# Tuning a nanobody against a helix-turn-helix protein

The starting design is a 123-residue nanobody modelled against a helix-turn-helix DNA binding domain protein, possibly just one domain of it.

Target sequence: MNERAQFLVKYLADQHGIGITEDIAREDISTQVDRVAERMRIGRQAAKYYVTEDYLRKFGDFVANAIREAQAADPRRGLRAVPPAD

Starting nanobody: EVQLVESGGGLVQPGRSLTLSCAASGFTVSTVLAGWYRQAPGKQRELVAAIAQHITVYADSVKGRFTISRDNAKNSIYLQMNSLRPEDTALYYCAIKRVDFFLGFPTTGEWYWGQGTQVTVSS

Computed backbone of the complex, before any changes:
């Protein structure tokens, strides 16, 4: 289900001015589910239960702050998120 | 301990391509904020590209020409540089900061910087 991905896309755009695609959001969410599953030693289906909208708000804030930190080392330009180039 | 080794720089003609590599040891790159920075003589260091999780950002001057990527299997960060121009001439640095996010709890570490690899674009 892509509802979680759509939530993250909207949250990053609305709260942080960061535009990402739904494909990127799905990949980020999938990575977070895998991390929860590994760190808690539970199945992936069980781990999905932990990756809620509240989790994704905190995750989005975390990523946005990381990007701002990288930009603080380069004060001449703002950062803009882009899809993976492949 | 934590070490970053950059490679891939060199002297190339305008319009050519280079791939910079940043091999990390002492931590796993899947949980980092990573960036490529460059500094030309007499100028301030500037961000070229950064990656956080799967989100990438670029300086306007390189957008569409450069691509940052992460290869977790090789524990490395890359910068693919296409359509190189003389103004891309600089010492390029890899920088990595350990960051983690687990169950709503972010943690951050220190920045680590490589020694730099020279890229020279000249006719």
């Amino acid at each position: 289900m892509n509802e979680r991905a759509q939530f993250l896309v909207k949250y990053l755009a609305d709260q942080h001015g960061i535009g990402i695609t739904e494909d990127i959001a799905r990949e980020d969410i999938s990575t977070q589910v895998d991390r929860v599953a590994e760190r808690m030693r539970i199945g992936r289906q069980a781990a999905k239960y932990y990756v809620t909208e509240d989790y994704l708000r905190k995750f989005g804030d975390f990523v946005a702050n990381a990007i701002r930190e990288a930009q603080a080392a380069d004060p001449r330009r703002g950062l803009r998120a882009v899809p993976p180039a492949d | 301990e934590v070490q970053l080794v950059e490679s891939g720089g060199g002297l190339v003609q305008p319009g050519r391509s280079l791939t910079l590599s940043c091999a990390a040891s002492g931590f796993t790159v899947s949980t980092v904020l990573a960036g490529w920075y460059r500094q030309a003589p007499g100028k301030q260091r500037e961000l070229v590209a950064a990656i956080a999780q799967h989100i990438t950002v670029y300086a306007d001057s390189v957008k569409g020409r450069f691509t940052i990527s992460r290869d977790n299997a090789k524990n490395s960060i890359y910068l693919q540089m296409n359509s190189l121009r003389p103004e891309d001439t600089a010492l390029y640095y890899c920088a990595i900061k350990r960051v983690d996010f687990f169950l709503g709890f972010p943690t951050t570490g220190e920045w680590y910087w490589g020694q730099g690899t020279q890229v020279t674009v000249s006719s």

All structures and binding outcomes here are computed predictions, not measurements. Numbering is sequential along each chain and follows no antibody scheme.

The binder sits mostly on target helices. In its CDR2 loop, H54 hydrogen-bonds to target E27 and D28, while I55 rests against target I20 and V63. In CDR3, F101 nestles among target Y55, K58, F59 and F62, and D100 and K97 form salt bridges with target R39 and E69, respectively. Each mutant is made from the running best, initially this design, and compared with it.

## 1. F102V

Q: Which way does predicted affinity move with F102V?

A: It stays about level. The binder's phenylalanine lies against target R39 and M40, whereas the smaller valine keeps only R39, apparently at little cost. The mutation is not kept.

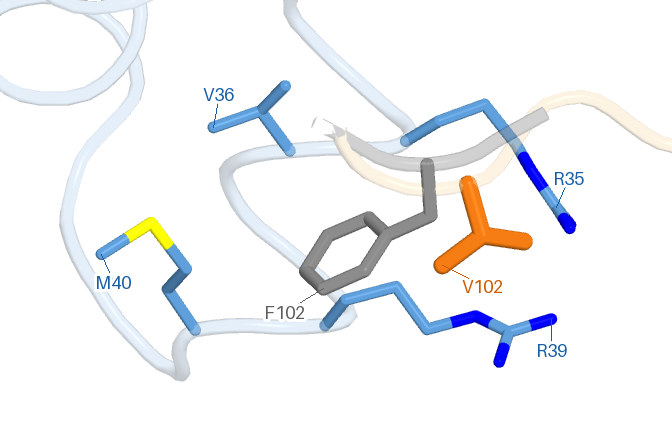
F102V beside target R35, V36, R39 and M40, with the old side chain gray, the new one orange and target residues blue. The close-ups each come from a single predicted structure, whose polar contacts are dashed; a bond that most other predictions lack is treated as absent in the text.

## 2. T56L

Q: Is T56L predicted to be affinity-enhancing, affinity-reducing or neutral?

A: Neutral. Neither side chain at this CDR2 position touches the target steadily, so the added hydrophobic surface probably goes unused. Binder I55 loses contact with target V63, and threonine stays.

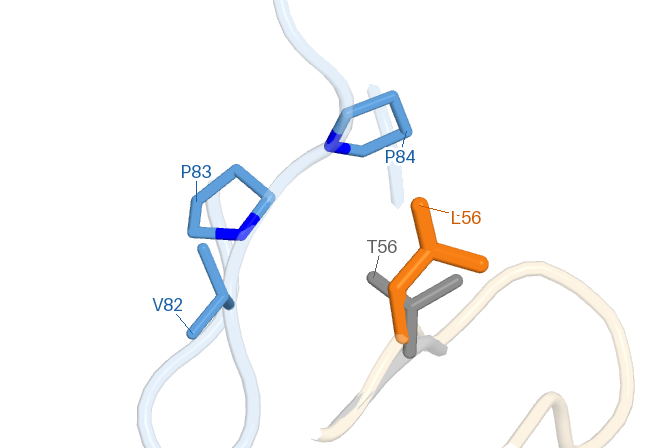
T56L with target V82, P83 and P84.

## 3. D100L+F101R

Q: Does D100L+F101R improve predicted binding?

A: No, it makes it worse. The mutant cannot be placed reliably, so its contacts are unknown. Removing the charge that pairs with target R39 could hurt, as could putting arginine into an aromatic patch. Both mutations are dropped.

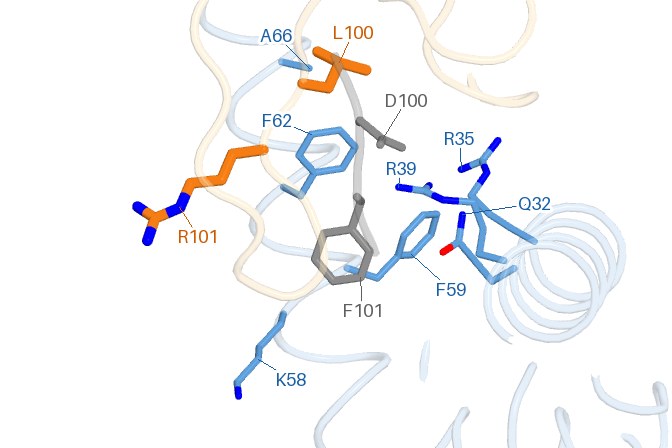
D100L+F101R laid onto the earlier design's pose, near target R35, R39, F59 and F62.

## 4. A52D

Q: Where does A52D take predicted affinity?

A: Sharply downward. This CDR2 alanine grazes target V63, A66 and I67. The mutant's pose is uncertain, but burying a carboxylate against that nonpolar surface would plausibly be costly. It is discarded.

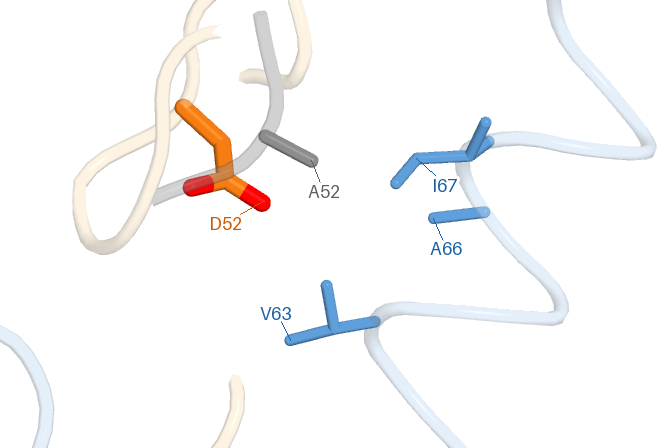
A52D with target V63, A66 and I67.

## 5. K97A+F101L

Q: How do the predictions classify K97A+F101L?

A: As affinity-reducing, so it is dropped. CDR3 gives up both the charge facing target E69 and the ring beside target F59 and F62. No trustworthy pose emerges, and either mutation could be responsible.

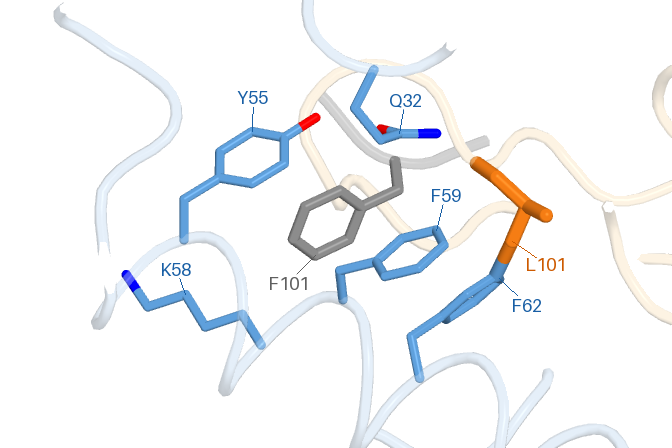
F101L with target Y55, K58, F59 and F62.

## 6. A52V

Q: Is A52V expected to improve binding?

A: Yes, greatly. Where alanine only brushes the helix, valine sits against target A66, suggesting that this spot rewards nonpolar bulk and rejects aspartate's charge.

Farther away, binder L4, R45 and E110 gain contacts with target A81, A73 and L79, while binder K97 and W111 loosen their hold on target E69, so a wider adjustment may contribute. This mutant becomes the running best.

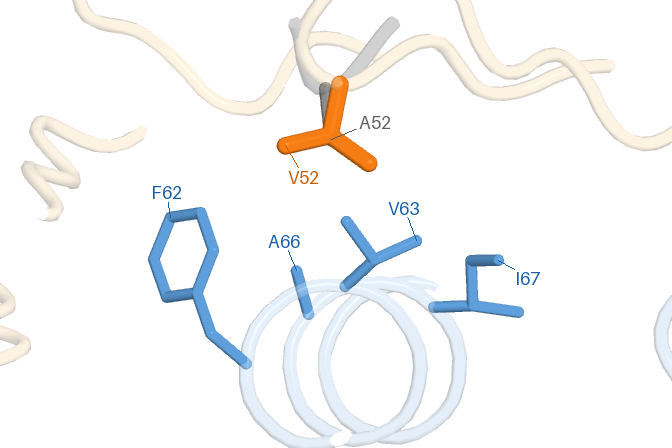
A52V with target F62, V63, A66 and I67.

## 7. D100E+T108V

Q: Which direction does modelled affinity move with D100E+T108V?

A: Essentially nowhere. In the running best, binder D100 forms salt bridges with target R35 and R39; glutamate merely skims target R35 and F62, suggesting the bridges are dispensable. CDR3 position 108 grazes target E69 either way. Neither mutation is kept.

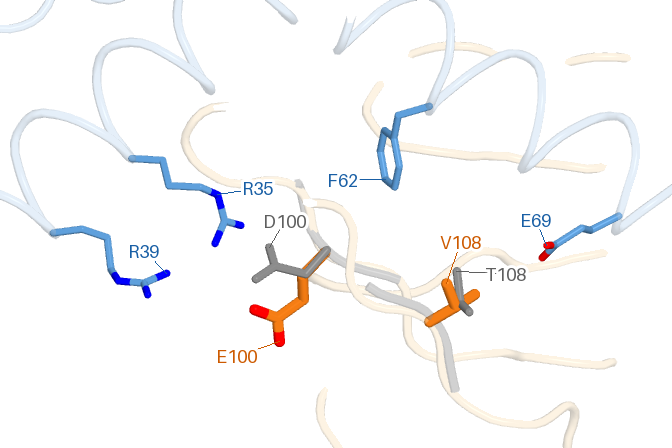
D100E+T108V with target R35, R39, F62 and E69.

## 8. K97R

Q: Does K97R count as enhancing, reducing or neutral for predicted affinity?

A: Neutral. Arginine preserves the positive charge and the salt bridge to target E69, while binder V52 shifts from target A66 to I67. Lysine stays.

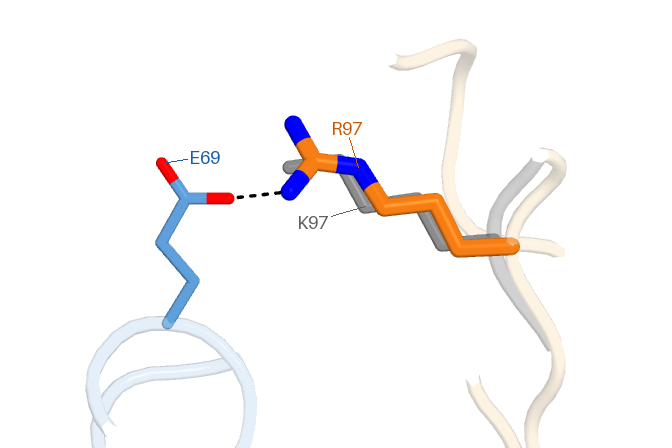
K97R with target E69.

## 9. I55L

Q: Does I55L improve computed binding?

A: No, it weakens it. The CDR2 isoleucine touches target I20, D28 and V63, and leucine loses D28. Binder V52 gains target I67, but the outlying contacts of binder L4, R45 and E110 vanish. Since the side chains are isomers, shape probably matters here. Isoleucine stays.

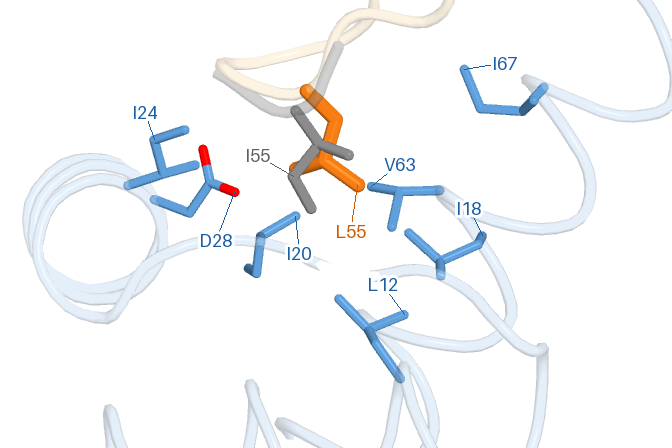
I55L with target I20, D28, V63 and I67.

## 10. I55R

Q: Which way does I55R send predicted affinity?

A: Far downward. Arginine still reaches target I20 and V63, but binder H54 loses its hydrogen bonds to target D28, as does binder R45 to target A73. A long, charged side chain seems to suit this largely hydrophobic site poorly, and it is rejected.

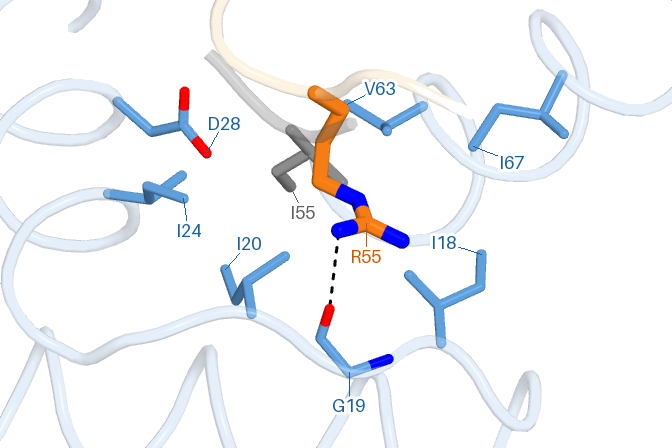
I55R with target I20, I24, D28 and V63.

## 11. G104H

Q: How is G104H classed for predicted affinity?

A: Neutral. The CDR3 glycine lightly touches target Y55 and K58, and histidine finds no lasting partner. Binder L103 also leaves target Y50 without evident penalty. Glycine stays.

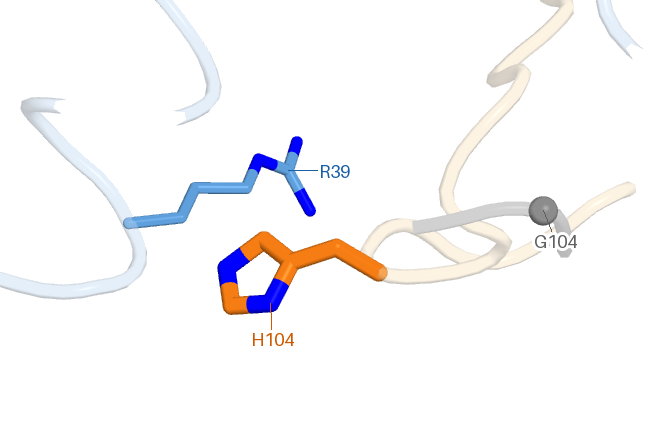
G104H near target R39, with the old binder laid onto the new pose.

## 12. L103D

Q: Does L103D improve modelled binding?

A: No, it is roughly neutral. The binder's leucine rests on target Y50, while aspartate just brushes target R39. Binder D100 loses its bridge to that arginine, but binder F102 picks up target R35 and Y55, perhaps compensating. Leucine stays.

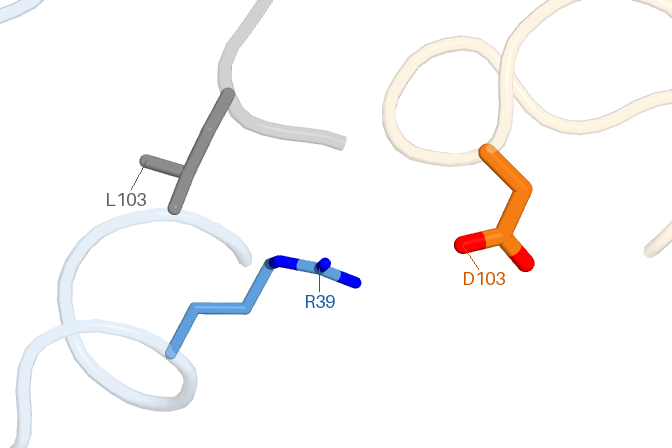
L103D near target R39, with the old binder overlaid on the new pose.

## 13. V57F

Q: Where does predicted affinity go with V57F?

A: It holds about steady. The CDR2 valine touches target I67, and phenylalanine reaches target Q71 as well. The ring appears to fit without adding much, so it is not kept.

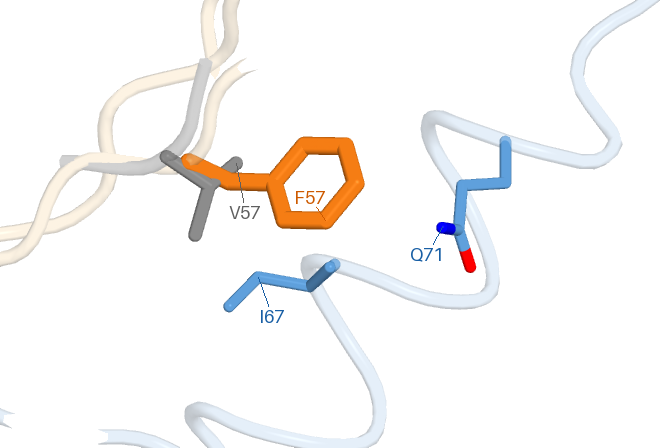
V57F with target I67 and Q71.

## 14. V99A

Q: Is V99A computed to be affinity-enhancing, affinity-reducing or neutral?

A: Affinity-enhancing. Both side chains touch target F62. With alanine, binder H54, F102 and L103 gain packing against target T31, R35 and V36, respectively, although the outlying contacts of binder L4, R45 and E110 disappear. Less bulk may let the loops settle closer. V99A joins A52V in the running best.

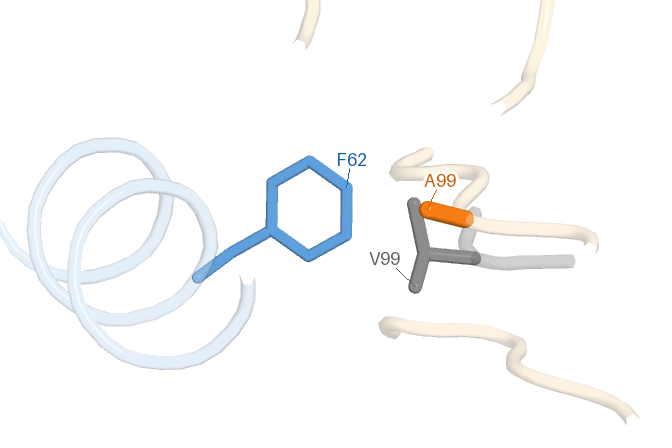
V99A with target F62.

## 15. K97N

Q: Does K97N improve predicted binding?

A: No, it changes little. Asparagine gives up the salt bridge to target E69. Binder H54 trades a hydrogen bond to target D28 for bonds to E27 and T31, and binder F101's backbone bonds to target R35. Lysine stays, but its bridge looks optional, which casts suspicion on F101L in mutant 5.

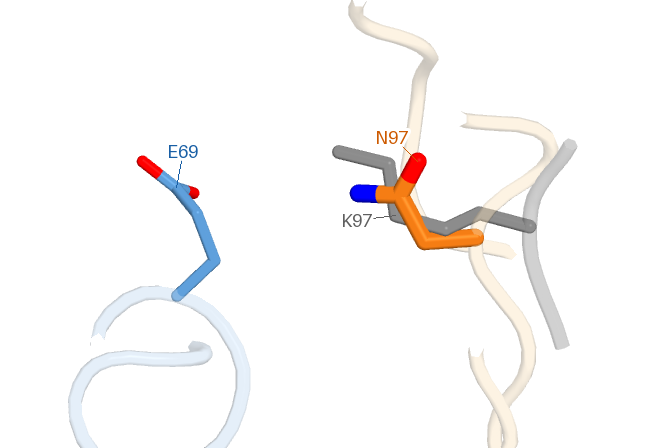
K97N with target E69.

## 16. Q53L+G104W

Q: Which way does computed affinity move with Q53L+G104W?

A: Downward. Leucine keeps glutamine's contact with target F59 and adds D28, while tryptophan presses on target Y55 and K58. However, binder H54, F102 and L103 lose target T31, V36 and M40, respectively. The new packing may displace more useful packing, though neither mutation can be singled out. Both are dropped.

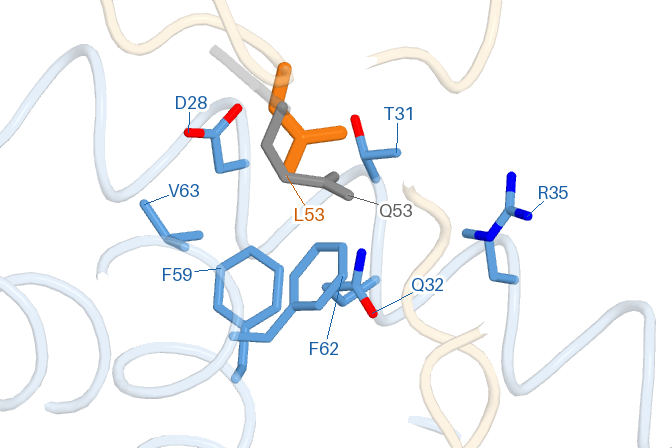
Q53L with target D28, T31, R35 and F59.

## 17. I55Y+W111Y

Q: How do the predictions class I55Y+W111Y?

A: As affinity-reducing. Tyrosine at binder position 55 keeps target I20 and V63, adds L12 and F59, and hydrogen-bonds to target D28. Yet binder H54 loses its backbone bond to that aspartate, and binder F102 leaves target R35 and V36. At binder position 111, the smaller ring keeps target A73 but loses A70. Either mutation could carry the cost, and neither is kept.

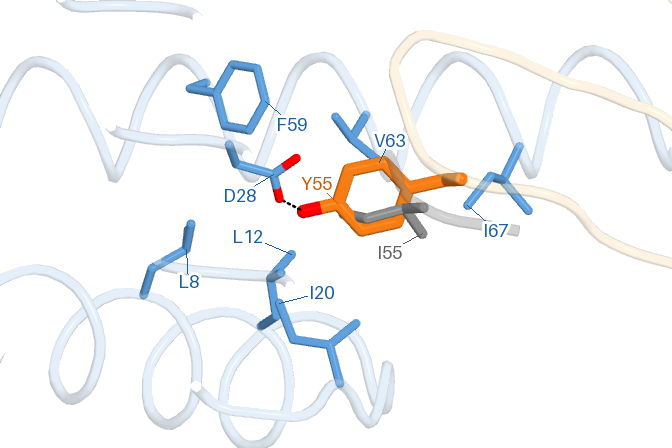
I55Y with target L12, I20, D28, F59 and V63.

## 18. Q53E+P106A

Q: Is Q53E+P106A expected to improve binding?

A: Yes. The CDR2 glutamate keeps target F59, adds F62 and forms a salt bridge with target R35, despite lying near the like-charged target D28. In CDR3, alanine touches target F62 as proline does, and the backbones of binder F101 and L103 gain hydrogen bonds to target R35 and Y55.

The new charge pair, a loop freed from proline's constraint, or both could explain the gain. Both mutations enter the running best.

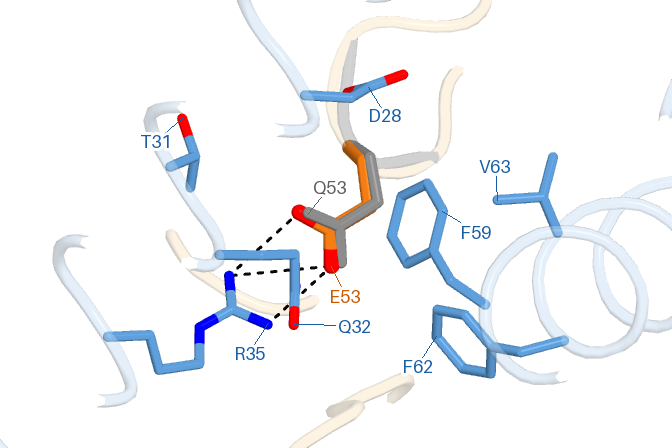
Q53E with target D28, R35, F59 and F62.

## 19. A99W

Q: Which direction does predicted affinity take with A99W?

A: Downward. Tryptophan still touches target F62 and some contacts appear elsewhere, but target R35 loses its salt bridge with binder D100 and its hydrogen bond with binder F101's backbone. Since alanine also outdoes valine, bulk here probably hinders the loop's fit. Alanine stays.

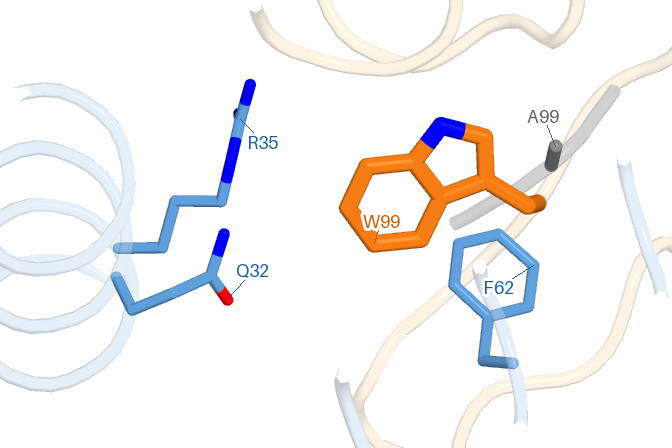
A99W with target Q32, R35 and F62.

## The resulting design

The overall best is mutant 18, carrying A52V+Q53E+V99A+P106A. It is predicted to bind far better than the starting design, and its interface is modelled with confidence.

Final sequence: EVQLVESGGGLVQPGRSLTLSCAASGFTVSTVLAGWYRQAPGKQRELVAAIVEHITVYADSVKGRFTISRDNAKNSIYLQMNSLRPEDTALYYCAIKRADFFLGFATTGEWYWGQGTQVTVSS

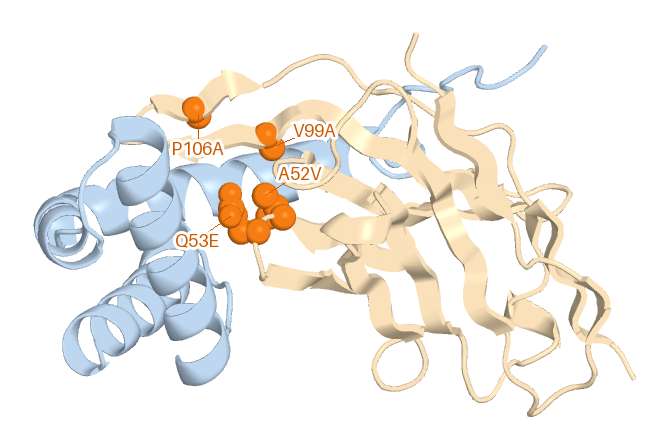
The whole final complex, target pale blue and binder pale orange, with side chains that differ from the start as orange spheres.

## What this target wants from a binder

The predictions favor close nonpolar packing along the target helix bearing F59, F62, V63 and A66, bordered by polar bonds to target D28 and R35.

In the binder's CDR2, they favor valine at 52 and isoleucine at 55, beside an H54 that hydrogen-bonds to the target. In CDR3, they favor a small side chain at 99 and probably phenylalanine at 101, although that ring is only ever replaced alongside another mutation. Glutamate at 53 and alanine at 106 are favored as a pair.

They disfavor aspartate at binder position 52, leucine or especially arginine at 55, and bulk at 99. Binder positions 56, 57, 97, 100, 102, 103, 104 and 108 each tolerate some substitution with little predicted effect. Extra contacts alone are a poor guide: a larger side chain can touch more of the target while its neighbors lose their hold.